# Binder contacts on a phage KOW domain

The binder covered a patch of strands and loops on a KOW domain-containing protein from Caudoviricetes, where tyrosine and methionine lay among polar and charged side chains.

Target sequence: MNPLDITKSDIGKTLRIETKVKSKPIRGKIVEVINHTSYVRVELATGFATRGMMLTADNDVSFED

The starting design was an 83-residue minibinder: PSPEQKLAAIFDELLREAPAVRAEGATRAAARRVIDRLGRRFGFSPDHKRRLTDAFLALAKGEKGSQSDLLQTAHSVVEEIHQ

Predicted starting complex, target first:
């Protein structure tokens, strides 16, 4: 999906983000979304930590269960 | 403006300017002129300008993943300015 379509209504969903290392995607539960014109910032709960990611239309993302 | 507002402004401007730089032949000189203009506004060091020019030129050329690479570079530059 296009990451720019992620909104605050997606908080609670698990986001999968493909990386250059195809066997090592980043996964996390969305806990915060900040939309900008050309990118989106998401905060992902990944185990015991929260990780901030900035995503553009270049990124390949999907929702998991 | 906050660091996040500066980042958004820088990234939006570069996405907006990329077609014009591509139309000029996607040369380093054309890309550098845009970066120099932004540097006057945001206080880029010579190292910041070099890194941003490299990433922006890749975007103007249409290289795969160049939007994300540029965003990460701009984020690093903004953080360095604010430290």
């Amino acid at each position: 999906m296009n990451p720019l379509d992620i909104t605050k209504s997606d908080i609670g969903k698990t986001l999968r983000i493909e990386t250059k290392v195809k066997s090592k995607p980043i996964r996390g539960k969305i806990v915060e979304v900040i939309n900008h014109t050309s990118y989106v910032r998401v905060e992902l709960a990944t185990g015991f930590a929260t990780r901030g990611m900035m995503l553009t239309a270049d990124n390949d993302v999907s929702f998991e269960d | 403006p906050s660091p996040e507002q500066k980042l958004a402004a820088i990234f939006d401007e570069l996405l907006r300017e990329a077609p014009a730089v591509r139309a000029e032949g996607a040369t380093r000189a054309a890309a550098r002129r845009v970066i120099d203009r932004l540097g006057r506004r945001f206080g880029f060091s010579p190292d910041h300008k070099r890194r941003l020019t490299d990433a922006f030129l890749a975007l103007a050329k249409g290289e795969k993943g160049s939007q994300s690479d540029l965003l990460q570079t701009a984020h690093s530059v903004v953080e360095e300015i604010h430290q």

Its helix 1 lay against target H36, S38, Y39 and R41, and helix 4 followed target M54 to N59, with both helices reaching Y39, M54 and T56. All structures were computed, and every effect came from comparing predicted interfaces, with nothing measured.

## The S38 loop and the approach to helix 4

The first variant combined F11H and G65R. Binder F11 had packed against target S38, Y39 and T56, while G65 only grazed D58. With both in place, predicted binding rose, and this became the running best. H11 gave up Y39 and T56 but hydrogen-bonded to S38, replacing binder D12 in that role, and R65 brushed target E18, T19, K20, D58 and D60. A polar ring may suit the serine, though neither substitution was tested alone.

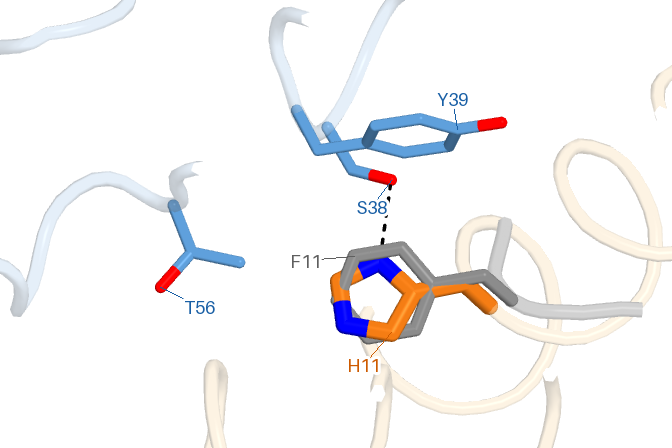
F11H beside target S38, Y39 and T56, with the old side chain gray, the new one orange and target residues blue. These views use one predicted model apiece and draw its polar contacts as dashes; the description keeps to bonds found in a majority of the models.

R65N shortened that lightly touching arginine, and H75F replaced a histidine resting on target M54. The predicted verdict on binding was much worse. F75 still met M54, but N65 reached only D58, and the binder lost both L7's packing on M54 and D69's salt bridge to target K20. The pair may have unsettled neighboring contacts.

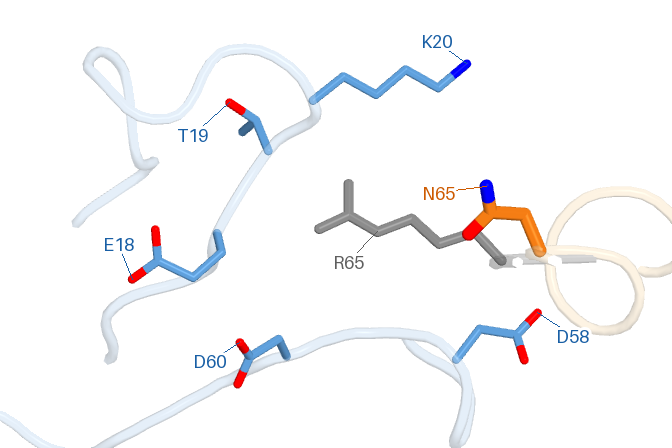
R65N with target E18, T19, K20, D58 and D60.

D12P and Q72M changed an aspartate lying against target T37 and a glutamine at the edge of M54. The model expected binding to fall sharply. It could not place the binder reliably, perhaps because proline, lacking an amide hydrogen, disrupted helix 1.

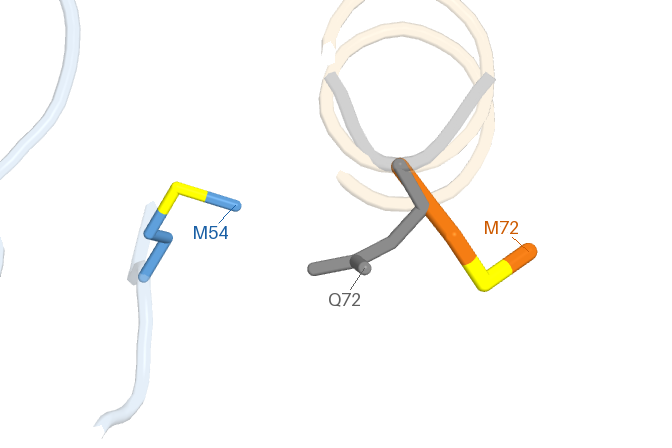
Q72M near target M54, overlaid on the earlier design's pose.

## Around target Y39, M54 and T56

R65Y was paired with L71F, exchanging the arginine near target K20 and D58 and a leucine packed on Y39, M54 and T56. The predicted interaction suffered badly. No dependable arrangement emerged, and a rigid ring may have been too bulky for the leucine's place.

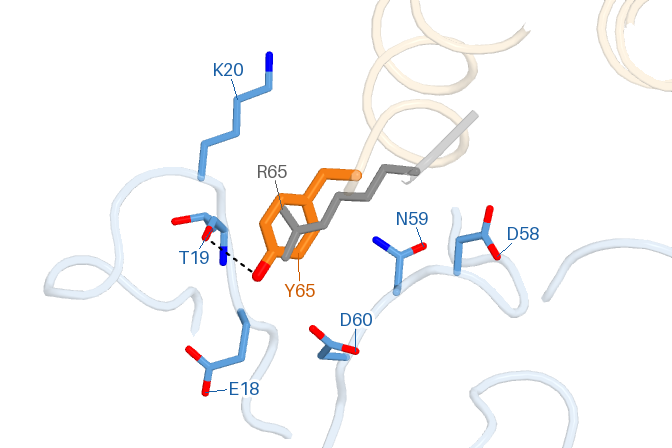
R65Y with target E18, T19, K20, D58, N59 and D60.

Next came L7F and S68N. Binder L7 had packed on target Y39 and M54, while S68 hydrogen-bonded to N59 and made backbone hydrogen bonds with T56 and D58. These probably left the binder holding far less tightly, according to the prediction. Its position became uncertain, possibly through crowding at Y39 or altered hydrogen-bond geometry.

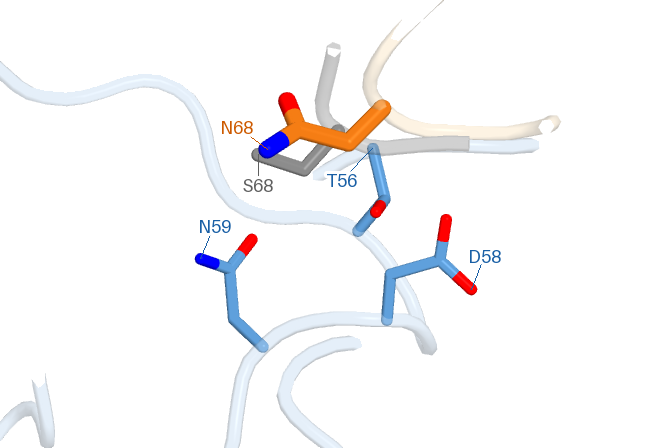
S68N with target T56, D58 and N59.

S68G, L71I and H75Q altered the helix 4 face that ran from target N59 to M54 and Y39. With all three in place, computed binding dropped steeply. The model found no convincing complex. Glycine removes a hydroxyl and loosens helices, and isoleucine branches closer to the backbone than leucine, so several causes were plausible.

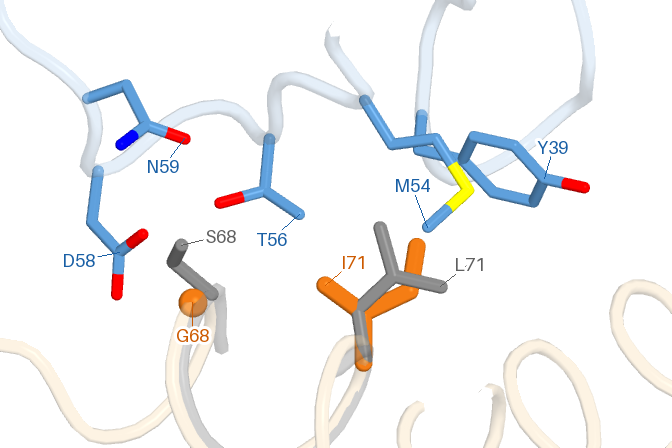
L71I and S68G, overlaid on the earlier pose, with target Y39, M54, T56, D58 and N59.

E4V, L7Q and S68E followed. Binder E4 had formed a salt bridge with target R41 and both packed against and hydrogen-bonded to H36; L7 and S68 held the contacts just described. The modelled verdict was far weaker binding. No pose was trustworthy. Valine cannot pair with arginine, glutamine made a greasy contact polar, and glutamate brought negative charge near target D58, any of which could have mattered.

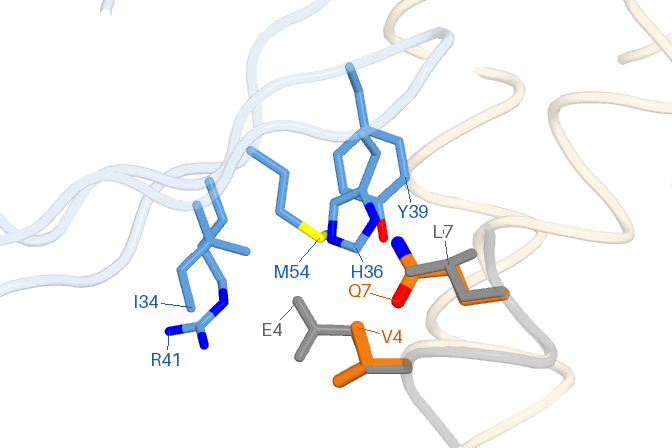
E4V and L7Q, overlaid on the earlier pose, with target I34, H36, Y39, R41 and M54.

Another variant joined E4Q, L15Q and L71F, changing the partner of target R41, a leucine skimming S38 and the leucine on Y39, M54 and T56. Here the model expected a large decline. Docking was unresolved, with the neutralized charge and the recurring F71 both possible causes.

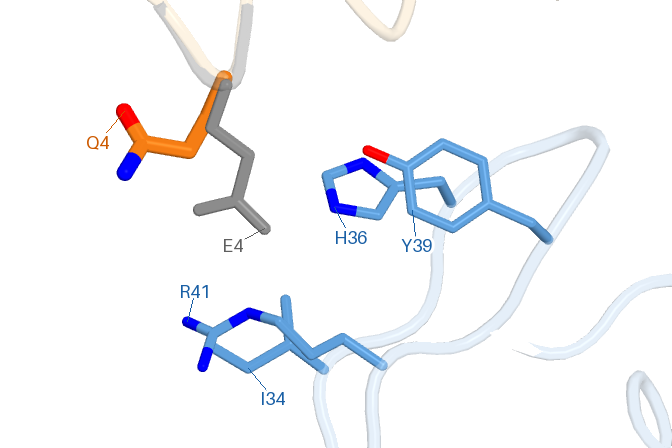
E4Q, overlaid on the earlier pose, with target I34, H36, Y39 and R41.

L7F and L71Q replaced both leucines that shared target Y39 and M54. The computed interaction suffered greatly. The binder had no well-defined placement, consistent with this patch preferring moderately sized hydrophobic side chains.

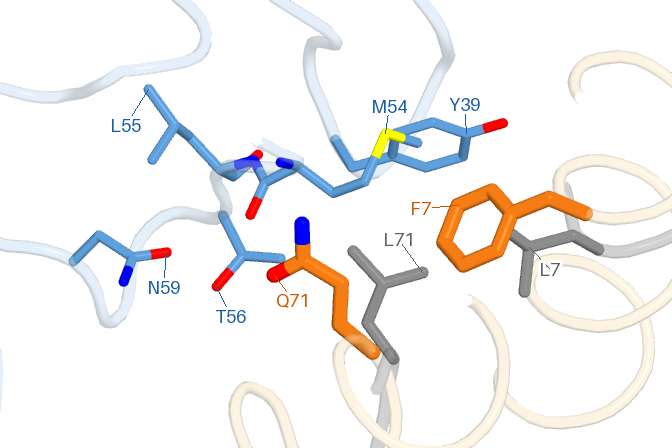
L71Q and L7F with target Y39, M54, L55, T56 and N59.

## Along the D58 loop

L15Y and S68D changed the leucine at the margin of target S38 and the serine bonded to T56, D58 and N59. The pair was predicted to leave the binder much more loosely attached. No reliable pose remained; an aspartate might have been repelled by target D58.

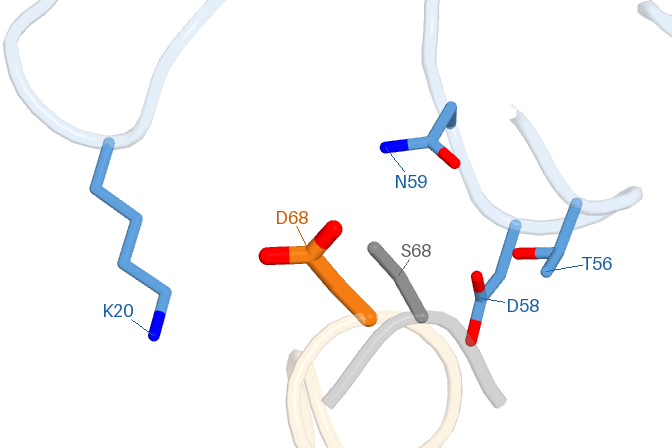
S68D, overlaid on the earlier pose, with target K20, T56, D58 and N59.

L15F, R65E and Q67E came together. L15 and R65 had made only glancing contacts, whereas binder Q67 packed on target T56 and D58 and shared a backbone hydrogen bond with D58. With this set in place, predicted binding fell heavily. The model could not settle on a complex, plausibly because the new glutamates faced acidic target E18, D58 and D60.

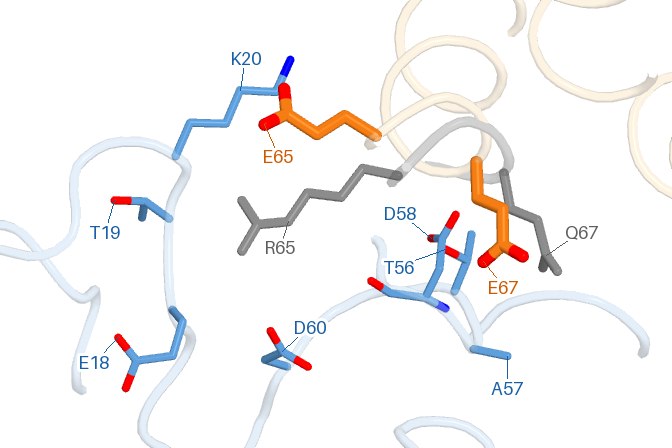
Q67E and R65E, overlaid on the earlier pose, with target E18, T19, K20, T56, A57, D58 and D60.

R65W, Q67N and S68Q replaced the glancing arginine, the glutamine on target T56 and D58, and the serine bonded to T56, D58 and N59. The predicted verdict was improved binding, making this the running best. W65 packed on target T19, K20, D58 and N59, and N67 kept the T56 packing and the backbone bond to D58. Q68 hydrogen-bonded to T56 and to the backbone of M54 and T56, retaining the D58 backbone bond. A broad ring and a longer neutral amide may have fitted this surface more closely, but their contributions were not separated.

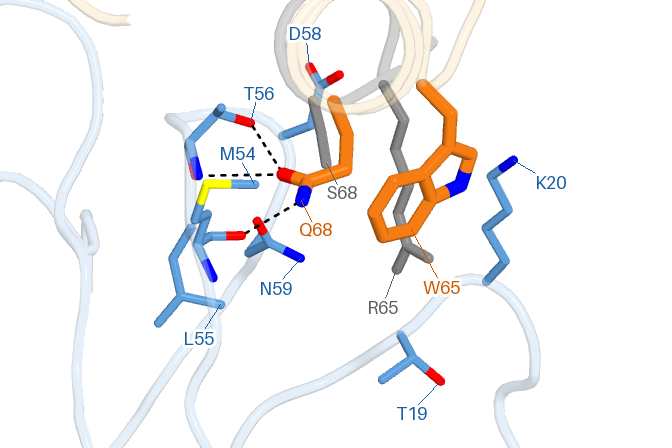
R65W and S68Q with target T19, K20, M54, L55, T56, D58 and N59.

A8V, D12V and Q68M then replaced binder residues resting on target H36 and T37, along with the glutamine bonded to M54 and T56. For these, the model expected binding to fall. Both valines kept their predecessors' packing and V8 added Y39, but M68 retained only the D58 backbone bond, and L7 left M54. Methionine has similar reach without the amide, so lost hydrogen bonds were a likely contributor.

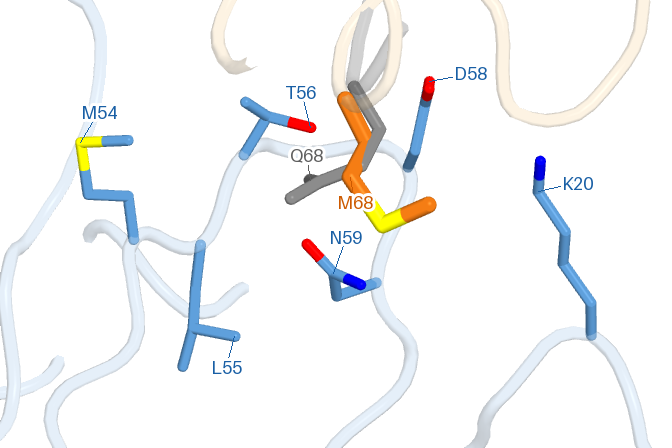
Q68M with target K20, M54, L55, T56, D58 and N59.

Q68N and L71G shortened that same glutamine and removed the side chain packed on target Y39, M54 and T56. The modelled interaction deteriorated severely. No credible pose was found. Asparagine may have fallen short of the target backbone, while glycine probably left a gap.

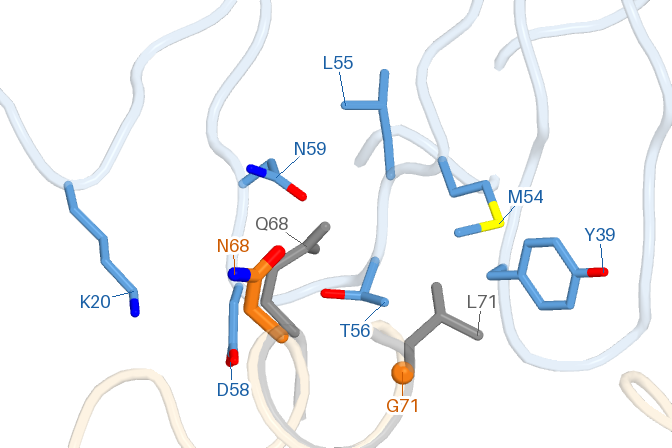
Q68N and L71G, overlaid on the earlier pose, with target K20, Y39, M54, L55, T56, D58 and N59.

L7A trimmed the other leucine on target Y39 and M54, and Q68E turned the amide facing M54 and T56 into an acid. The likely result, as computed, was a far weaker hold. Placement was again uncertain. Alanine covers little surface, and a carboxylate cannot donate hydrogen bonds to backbone carbonyls, so either could have contributed.

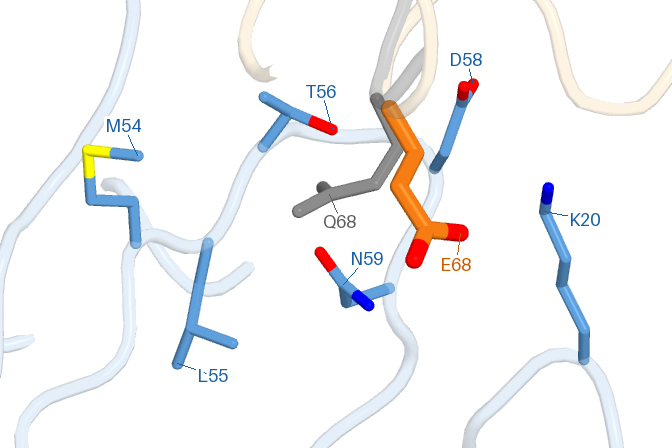
Q68E, overlaid on the earlier pose, with target K20, M54, L55, T56, D58 and N59.

## Beside target T56

D12N and N67L altered the aspartate on target T37 and the asparagine that packed on T56 and made a backbone bond with D58. With the two in place, expected binding declined. N12 still met T37, and L67 kept the backbone bond but packed on D58 instead of T56. A hydrophobic side chain may sit poorly against that carboxylate.

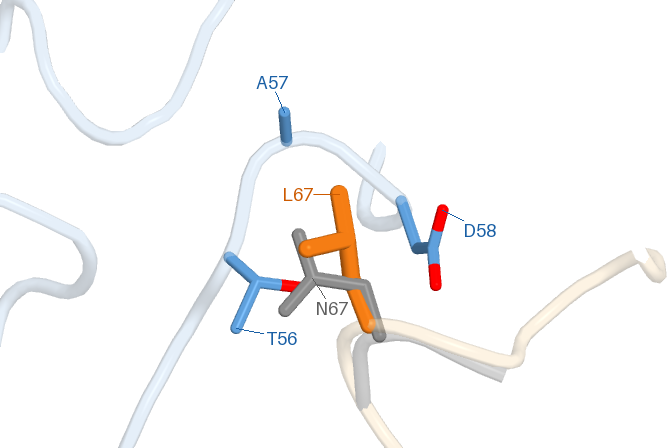
N67L with target T56, A57 and D58.

N67F and Q72E changed the same asparagine and the glutamine just touching target M54. The computed verdict was a large loss of binding. With no secure pose, the cause stayed unclear, though both ring bulk and added negative charge were candidates.

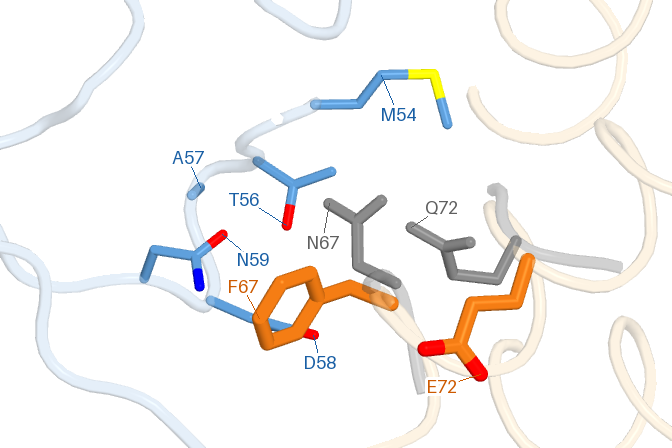
N67F and Q72E, overlaid on the earlier pose, with target M54, T56, A57, D58 and N59.

H11G and N67I replaced the histidine bonded to target S38 and the asparagine against T56. The model expected binding to weaken greatly. It gave no reliable complex. Glycine removed the S38 partner and may have loosened helix 1, while isoleucine put another hydrophobic group by D58.

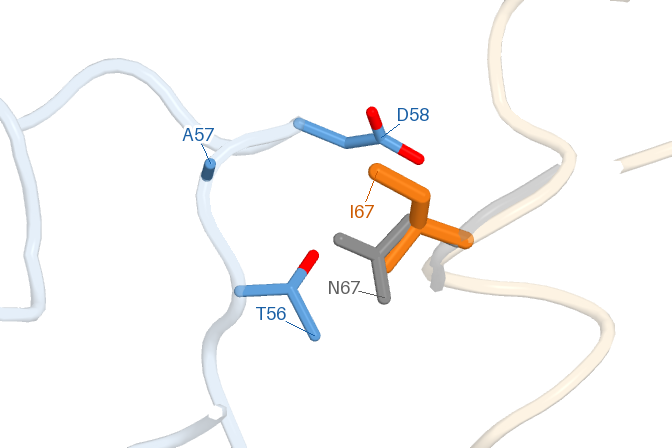
N67I, overlaid on the earlier pose, with target T56, A57 and D58.

## The whole interface

The best design overall was the R65W, Q67N, S68Q variant, which also carried F11H. It was predicted to bind far better than the start, with a confidently modelled interface.

Final sequence: PSPEQKLAAIHDELLREAPAVRAEGATRAAARRVIDRLGRRFGFSPDHKRRLTDAFLALAKGEKWSNQDLLQTAHSVVEEIHQ

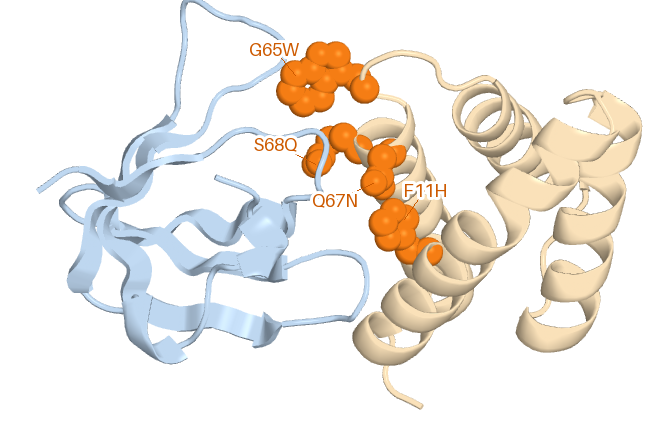
The final complex, with the target pale blue, the binder pale orange and side chains that differ from the start as orange spheres.

The predictions favored leucines at binder positions 7 and 71 against target Y39 and M54, with H75 also on M54. On helix 1, they favored glutamate at 4 for target H36 and R41, and a hydrogen-bonding histidine at 11 for S38. Near the D58 loop, they favored tryptophan at 65, a neutral amide at 67, and glutamine at 68 to reach the target's M54 and T56 backbone, with binder D69 paired to target K20.

They disfavored resizing or polarizing either leucine, adding acids at 65, 67 or 68, putting hydrophobic groups at 67, and introducing proline or glycine into the contacting helices. Aromatic bulk alone was not enough, since the variant with tyrosine at 65, alongside L71F, fared poorly. Every variant changed several residues, so these predicted preferences rested on combinations.